Q: The target is a response regulator receiver domain-containing protein from Flavobacterium: MKKSVLIIDNDPIYRTISQKIIEKLDLAETIFVEKNGYTAIDFIINVLATKSKLPEIIFLDIEMPVMNGWEFMDEYCKIENTLLTGIEIYIVSSSISQVDKDKAKSYSEIKDFISKPLTIENLKTILG

The binder is a nanobody that starts as: EVQLVESGGGLVQAGGSLRLSCVASGISLSEGILAWYRQPPGNERDWVATIYEDMTDYADSVKGRFTVSRDNAKNTLYLQMNSLEPEDTATYYCWDQWNDIWGQGTLVTVSS

A model of the two together, with the target as the first chain:
Amino acid sequence: MKKSVLIIDNDPIYRTISQKIIEKLDLAETIFVEKNGYTAIDFIINVLATKSKLPEIIFLDIEMPVMNGWEFMDEYCKIENTLLTGIEIYIVSSSISQVDKDKAKSYSEIKDFISKPLTIENLKTILG
Amino acid sequence: EVQLVESGGGLVQAGGSLRLSCVASGISLSEGILAWYRQPPGNERDWVATIYEDMTDYADSVKGRFTVSRDNAKNTLYLQMNSLEPEDTATYYCWDQWNDIWGQGTLVTVSS
């Protein structure tokens, strides 16, 4: 069964290309997009409050204005709701620093760290 | 046989320009997710630019200086490189992500 996906990235071109690839390959049931951590947190809180469909996979950029990816993770982890325990988060970043990779591993919610750009092979492996 | 062949590399002085070409045979580039990567001497391949349909995206280090484009009639991907700097020295590769096919690369050397 195809999964619902949330893409959190401040680059509108990157979001659009990623979304179109997923759609062309028919890899997702629903694709949600958010432009920074703040709007993404607001989206998740609203989905929980309205009991709407939650994303099952999140692709999370780190370098974003307003609320970066780490600030998003901190706020996300404060949401104490068992419905979130099944969501897999993938960090997608142009940064390859070991500090960021190690920090990602400290969150049980983060499944993997992937270098940008998110490729067709990445998408097939994660969503296929 | 399916292949991608880059050309247009060479020696250029800093501040100069080059246009790279990537000609496809055995496949059509018109609906491809196409990219340019570069490999500086002694380093790993770095992403440079992507084109898909009419959308383009660029690495921060090349934004405003490089332009990726496609000519469907010639089945060719281009990379226009302006305001070249010595750190742009690399072997440049084209990649068809959909079919997972790489070109052989073309060397660009930017002298100071």
């Amino acid at each position: 069964m195809k999964k619902s996906v949330l893409i959190i990235d401040n680059d509108p071109i990157y979001r659009t290309i990623s979304q179109k690839i997923i759609e062309k390959l028919d890899l997702a049931e629903t694709i949600f997009v958010e432009k920074n951590g703040y709007t993404a947190i607001d989206f998740i809180i609203n989905v929980l409050a309205t009991k709407s469909k939650l994303p099952e996979i999140i692709f999370l950029d780190i370098e974003m204005p307003v609320m970066n990816g780490w600030e998003f993770m901190d706020e996300y982890c404060k949401i104490e709701n068992t419905l979130l325990t099944g969501i897999e988060i993938y960090i997608v970043s142009s940064s390859i620093s070991q500090v960021d990779k190690d920090k990602a591993k400290s969150y049980s919610e983060i499944k993997d760290f992937i270098s940008k750009p998110l490729t067709i092979e990445n998408l097939k492996t994660i969503l296929g | 046989e399916v292949q991608l062949v880059e050309s247009g590399g060479g020696l250029v002085q800093a501040g100069g320009s080059l246009r790279l070409s990537c000609v496809a045979s055995g496949i059509s580039l018109s609906e491809g997710i196409l990219a340019w990567y570069r490999q500086p001497p002694g380093n790993e391949r770095d992403w440079v630019a992507t084109i898909y349909e009419d959308m383009t995206d660029y690495a921060d280090s090349v934004k405003g200086r490089f332009t990726v484009s496609r000519d469907n009639a010639k089945n060719t991907l281009y990379l226009q490189m302006n305001s070249l700097e010595p750190e742009d020295t690399a072997t440049y590769y084209c990649w068809d992500q959909w079919n997972d096919i790489w070109g052989q690369g073309t060397l660009v050397t930017v002298s100071s």

How does it sit?

A: All structures and binding changes here are computed, not measured. Numbering runs sequentially along each chain, not by an antibody scheme.

The binder's CDR1 and CDR2 loops cover the target's helix from I13 to I21, with a salt bridge from binder E53 to target K20. CDR3 reaches target K24, L25, T119 and I120, while framework W47 rests on target P117.

Q: The first candidate is W to D at position 98 in CDR3, where the tryptophan lies against target K24, L25 and I120. Predicted gain, loss or wash?

A: Loss. No reliable pose emerges, perhaps because this design depends on the ring's nonpolar cover.

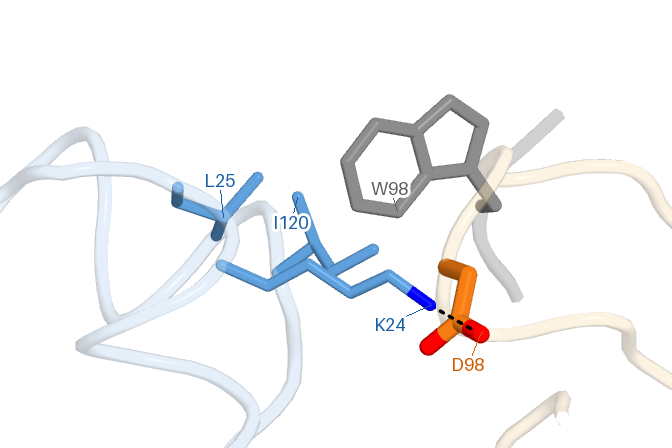
W to D at 98 near target K24, L25 and I120, with the old side chain gray, the new orange and target residues blue. In every panel, a dashed line is a polar contact in that particular model; the text follows the consensus of the predictions, so the two can differ.

Q: Y52 in CDR2 rests on target K20. Is Y to F predicted to help or hurt?

A: It helps, and becomes the current lead. F52 keeps K20 and adds target I21, so shedding the hydroxyl may let the ring settle closer here.

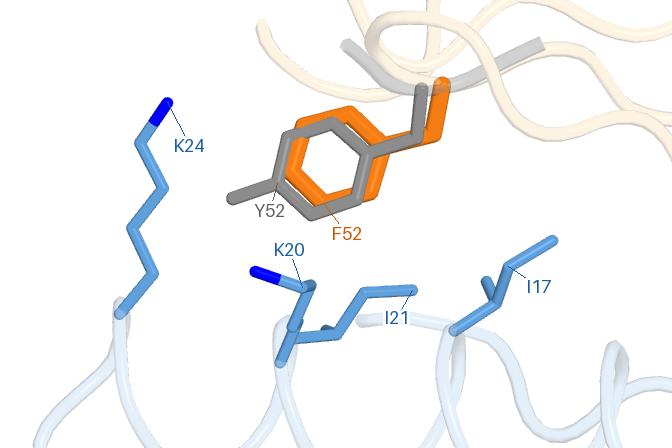
Y to F at 52, with target K20 and I21.

Q: Take I to V at 33 in CDR1, F to A at 52 and T to V at 56 in CDR2. I33 contacts target I21 and I120, F52 meets K20 and I21, and T56 grazes I13 and I17. Is predicted binding gained or reduced?

A: Reduced. V33 loses I120, A52 reaches only I17, and V56 still just grazes. The smaller side chains probably leave gaps.

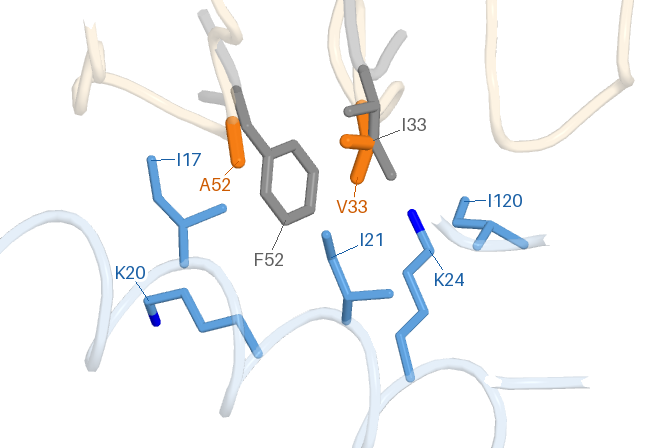
F to A at 52 and I to V at 33, with target I17, I21 and I120.

Q: G32 in CDR1 has no steady target contact. With G to L, should we expect improvement?

A: No, expect a decline. Leucine finds no steady partner either, so contacts don't explain it.

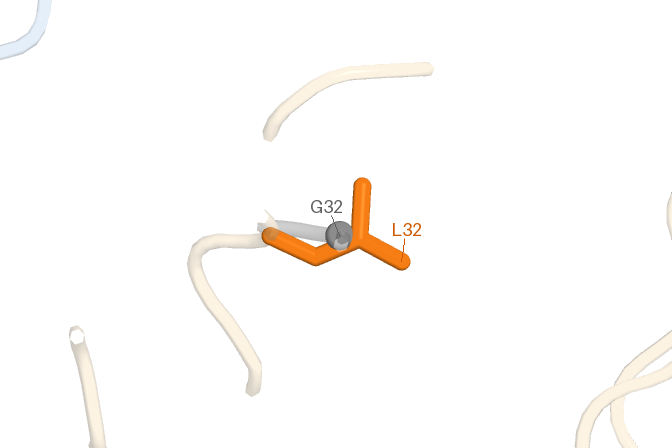
G to L at 32, with no target residue close enough to draw.

Q: Consider T to I at 50 and D to Y at 57 in CDR2, with W to L at 95 in CDR3. T50 brushes target P117, D57 touches I13 and Y14 near the like-charged D11, and W95 meets T119. Predicted gain, loss or wash?

A: Loss. I50 packs against P117 and Y57 against D11 and Y14, but L95 loses T119, and binder Q97 loses its backbone hydrogen bond to target I120. Loosening CDR3 may outweigh the new packing.

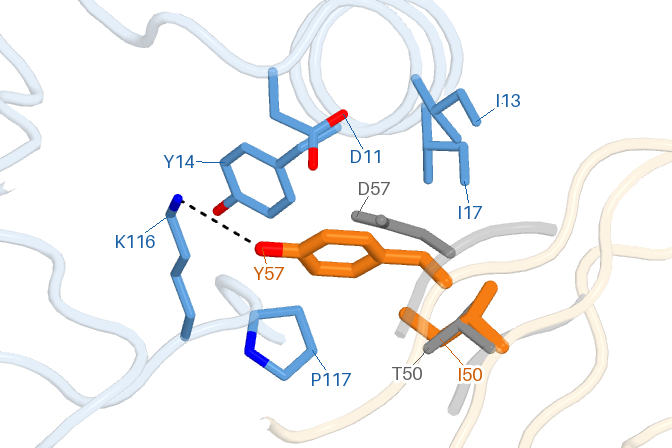
D to Y at 57 and T to I at 50, with target D11, Y14 and P117.

Q: What about I to L at 33, T to Y at 50 and F to L at 52? The originals touch target I21 and I120, P117 lightly, and K20 and I21, respectively. Help or hurt?

A: They are predicted to hurt, leaving the pose uncertain. All three stay largely nonpolar, suggesting that shape matters too.

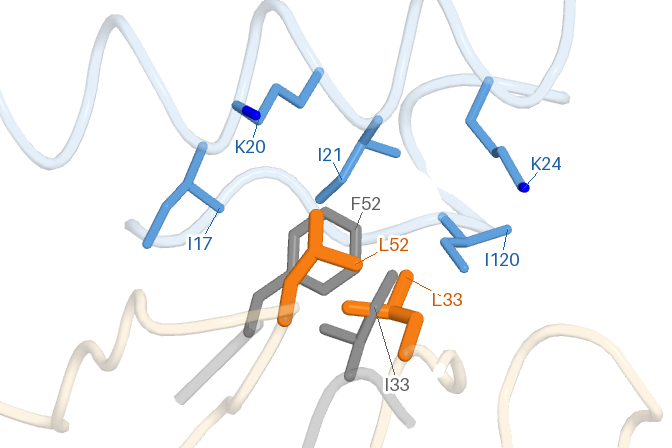
F to L at 52 and I to L at 33, with target K20, I21 and I120.

Q: Next come I to W at 33, T to K at 50 and M to D at 55 in CDR2. I33 meets target I21 and I120, T50 skims P117, and M55 covers T16, I17 and K20. Is predicted binding gained or reduced?

A: Greatly reduced, with no dependable pose. Two charges and a bulky ring may fit poorly on this largely nonpolar surface.

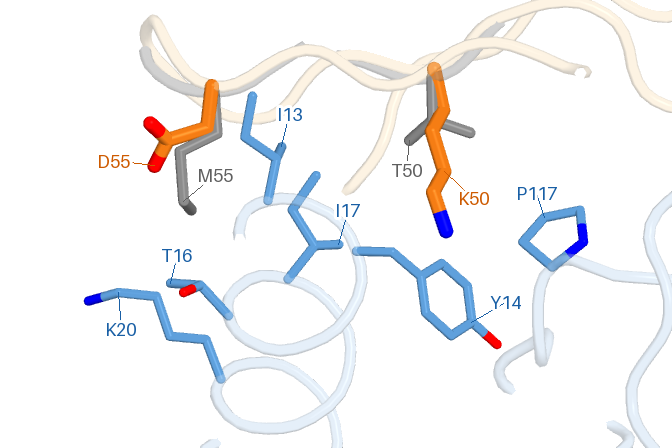
M to D at 55 and T to K at 50, overlaid on the earlier pose, with target I17, K20 and P117.

Q: Suppose I to V at 33, D to W at 57 and W to G at 98. The originals contact target I21 and I120, I13 and Y14, and K24, L25 and I120, respectively. Should we expect improvement?

A: No, expect a steep decline and an uncertain pose. Trimming both 33 and 98 could uncover I120, though W57 may contribute.

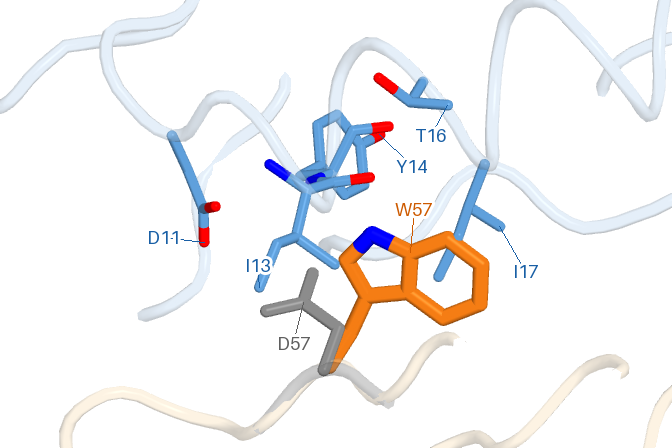
D to W at 57, overlaid on the earlier pose, with target D11, I13 and Y14.

Q: Now F to M at 52, D to E at 57 and Q to L at 97. F52 lies on target K20 and I21, D57 sits near D11, and Q97 touches T119 and hydrogen-bonds to I120's backbone. Predicted gain, loss or wash?

A: A large loss, without a trustworthy pose. Leucine's side chain cannot hydrogen-bond, but any of the three could be responsible.

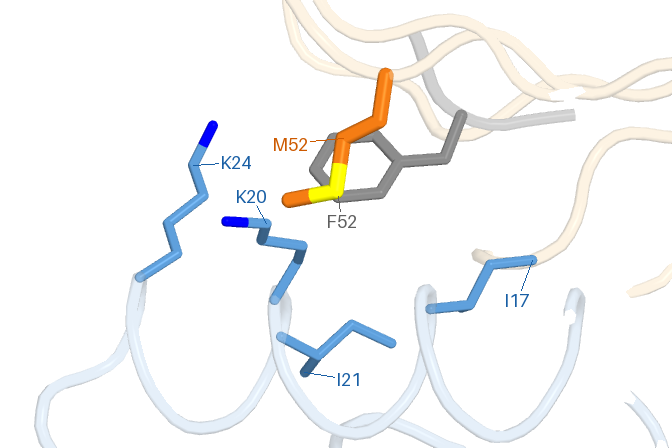
F to M at 52, with target K20 and I21.

Q: S28 and G32 in CDR1 lack steady contacts, while F52 covers target K20 and I21. Do S to T at 28, G to L at 32 and F to D at 52 help or hurt?

A: They are predicted to hurt badly, and no clear pose forms. An acid beside I21 probably cannot replace the ring's packing.

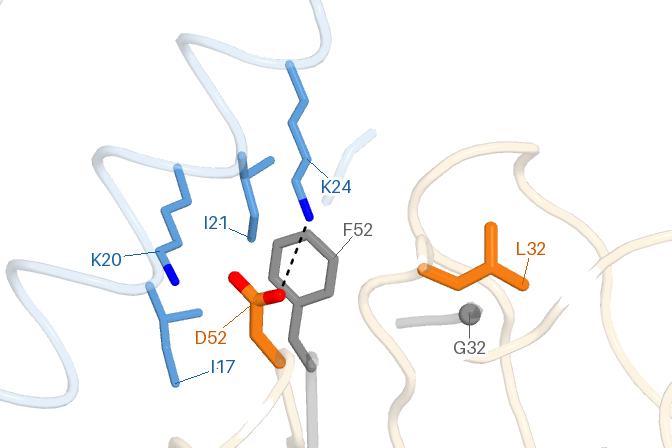
F to D at 52 and G to L at 32, with target K20 and I21.

Q: D57 touches target I13 and Y14, close to D11. With only D to E there, is predicted binding gained or reduced?

A: Sharply reduced, with no reliable pose. The longer acid may push its charge toward D11, and could account for the earlier loss that included it.

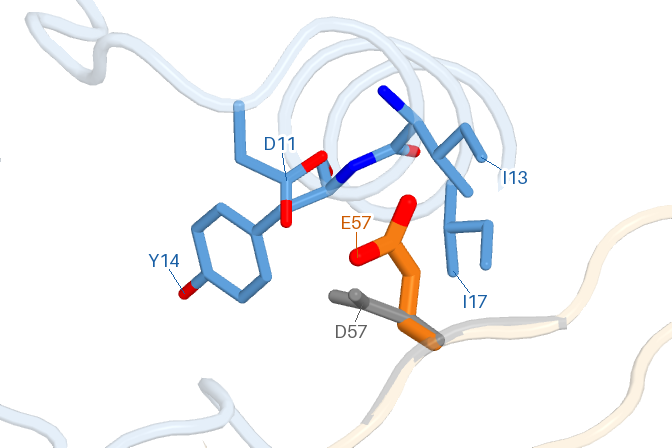
D to E at 57, overlaid on the earlier pose, with target D11, I13 and Y14.

Q: Take I to V at 33, F to S at 52 and T to D at 56. I33 and F52 share target I21, and T56 grazes I13 and I17. Should we expect improvement?

A: No, expect a large decline and an unsettled pose. The trio likely strips cover from I21 while putting charge near two isoleucines.

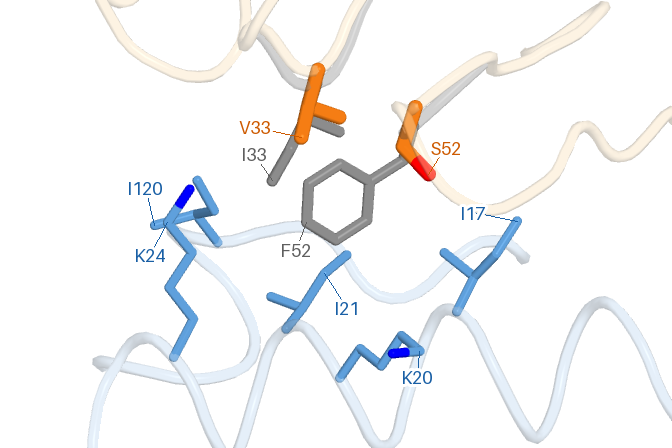
I to V at 33 and F to S at 52, overlaid on the earlier pose, with target I21 and I120.

Q: How about I to K at 33, M to D at 55 and W to M at 98? The originals meet target I21 and I120, T16, I17 and K20, and K24, L25 and I120, respectively. Predicted gain, loss or wash?

A: A heavy loss, with the pose in doubt. Burying charges against isoleucines is a plausible cause.

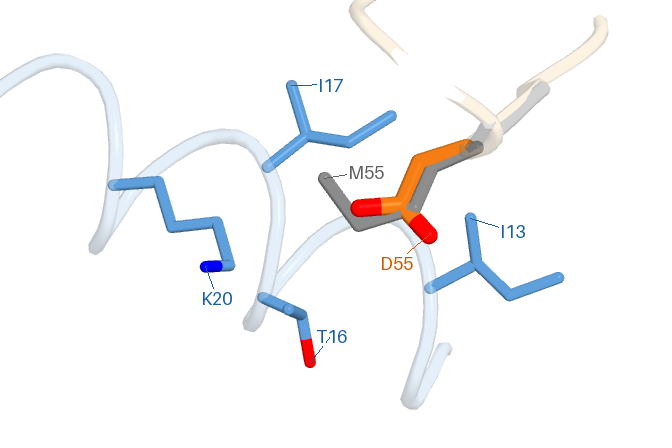
M to D at 55, overlaid on the earlier pose, with target T16, I17 and K20.

Q: F52 lies against target K20 and I21. Is F to P predicted to help or hurt?

A: It hurts greatly, leaving no convincing pose. Proline lacks the aromatic ring's reach and may distort CDR2.

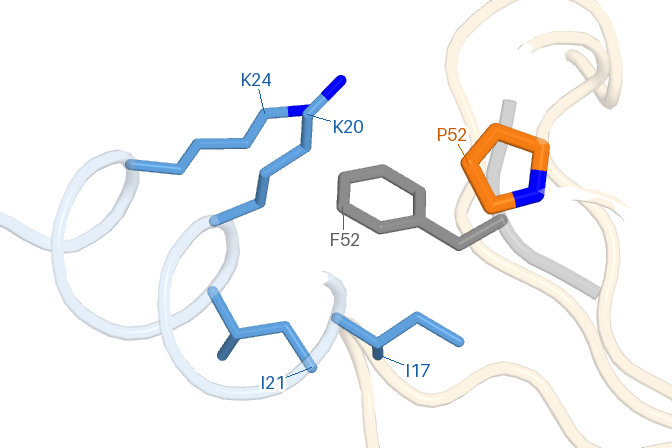
F to P at 52, with target K20 and I21.

Q: T50 only brushes target P117. With T to S, is predicted binding gained or reduced?

A: Greatly reduced, with no dependable pose. So faint a contact doesn't explain that.

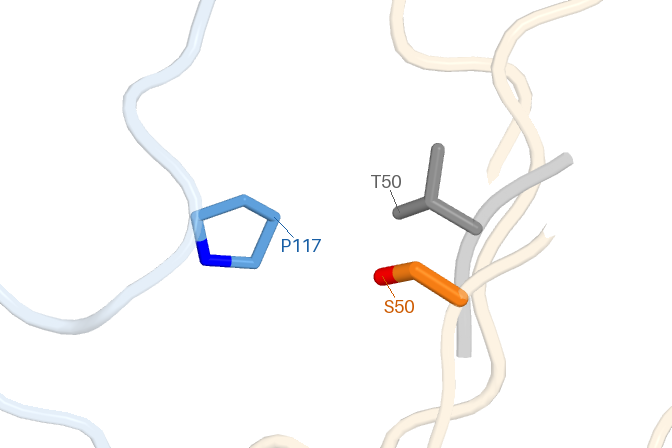
T to S at 50, with target P117.

Q: Q97 touches target T119 and I120, hydrogen-bonding to the latter's backbone. With Q to E, should we expect improvement?

A: No, expect no meaningful change, so Q97 stays. The similarly shaped glutamate keeps all those contacts, which probably explains the tie.

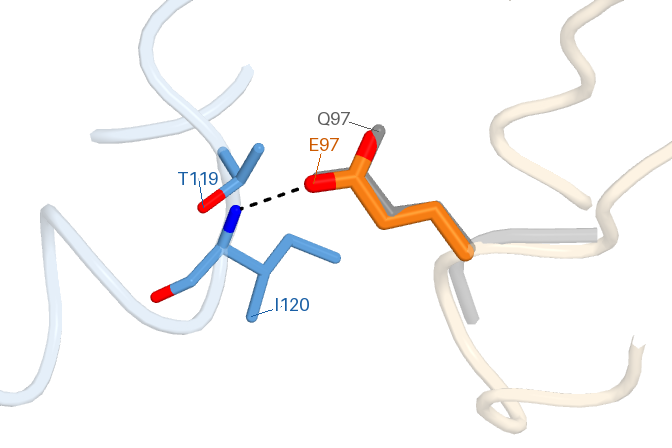
Q to E at 97, with target T119 and I120.

Q: Consider F to Y at 52, M to L at 55 and D to Y at 57. F52 meets target K20 and I21, M55 covers T16, I17 and K20, and D57 touches I13 and Y14 near D11. Predicted gain, loss or wash?

A: A large gain, making this the current lead. Y52 adds target K24, L55 keeps methionine's contacts, and Y57 lies against D11 and Y14. Binder D60 also no longer sits close to target E63. Less acid-to-acid repulsion may help, though no replacement is isolated.

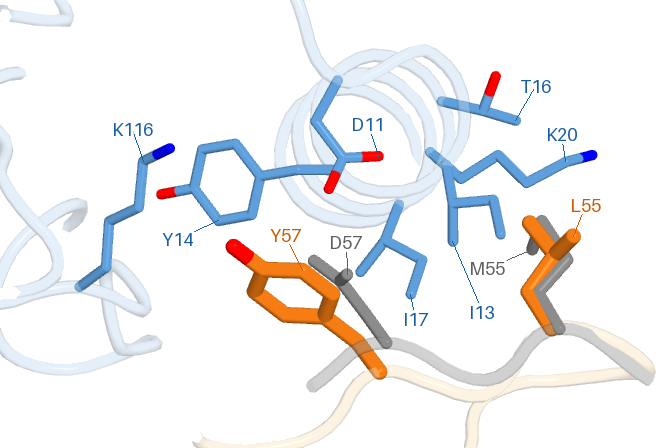
D to Y at 57 and M to L at 55, with target D11, Y14, I17 and K20.

Q: From there, take T to V at 50, Y to F at 52 and L to T at 55. T50 skims target P117, Y52 spans K20, I21 and K24, and L55 covers T16, I17 and K20. Help or hurt?

A: They are predicted to hurt badly. V50, F52 and Y57 all gain target I17, while T55 hydrogen-bonds to K20 but loses T16. Leucine's lost packing may matter, though contacts hardly explain so large a drop.

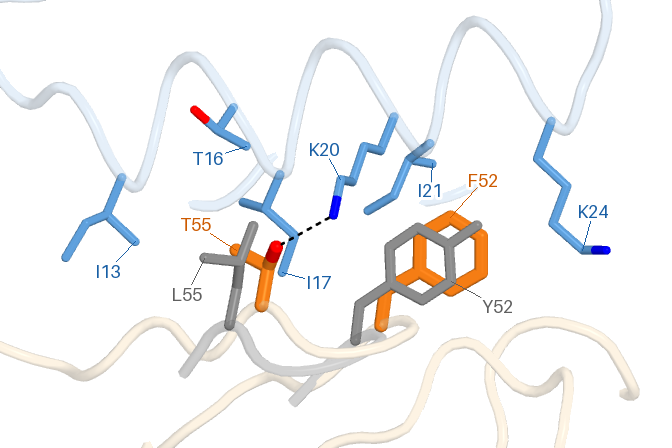
Y to F at 52 and L to T at 55, with target T16, I17 and K20.

Q: Try G to L at 32, T to L at 50 and W to D at 98. G32 has no steady partner, T50 brushes target P117, and W98 rests on K24 and L25. Is predicted binding gained or reduced?

A: Gained, by a wide margin, and this becomes the current lead. L50 bridges target I17 and P117, D98 forms a salt bridge with K24, and L32 grazes K24. Binder E31 also gains a backbone hydrogen bond to K24. L32 and D98 each fared worse alone in earlier designs, so they may depend on L50, the revised CDR2 or each other.

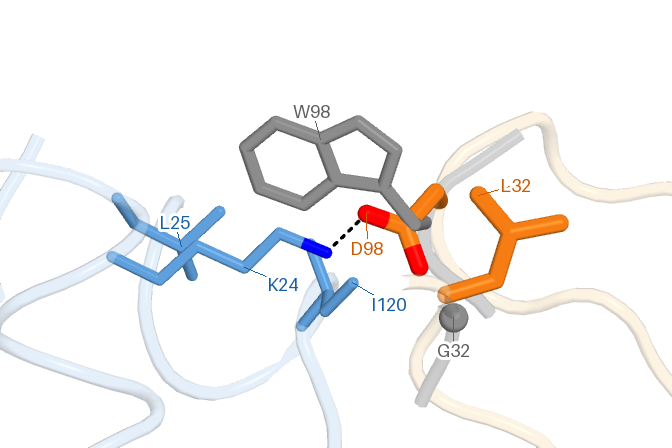
W to D at 98 and G to L at 32, with target K24, L25 and I120.

Q: Which design comes out best overall?

A: That one, with a confidently modelled interface and predicted binding far above the start: EVQLVESGGGLVQAGGSLRLSCVASGISLSELILAWYRQPPGNERDWVALIYEDLTYYADSVKGRFTVSRDNAKNTLYLQMNSLEPEDTATYYCWDQDNDIWGQGTLVTVSS

It carries L32, L50, L55, Y57 and D98, with position 52 back to tyrosine.

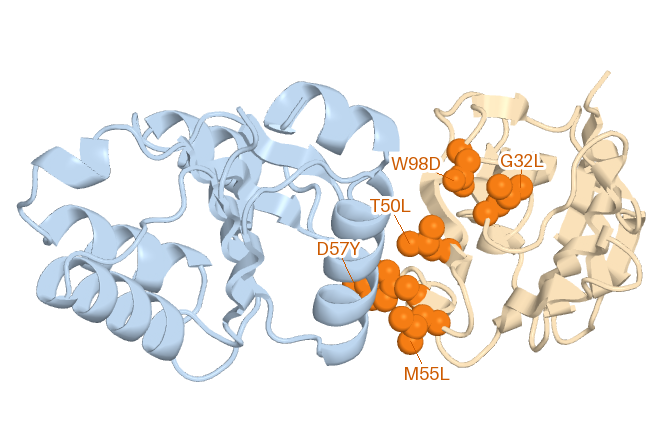
The final complex, with the target pale blue, the binder pale orange and side chains that differ from the start as orange spheres.

Q: What does this target want from a binder?

A: The predictions favor nonpolar cover over target I17, I21 and P117, supplied by binder I33, W47, L50, L55 and an aromatic ring at 52, with Y57 against target Y14. Around that patch, they favor acids at binder 53 and 98 for target K20 and K24, though D98 appears to need the final combination. Binder W95 holds target T119, and Q or E at 97 hydrogen-bonds to target I120's backbone.

They disfavor proline at 52, serine at 50 and glutamate at 57 near target D11. Small side chains at 52 and charges at 33, 50 or 55 also look risky, though that evidence comes from combined replacements.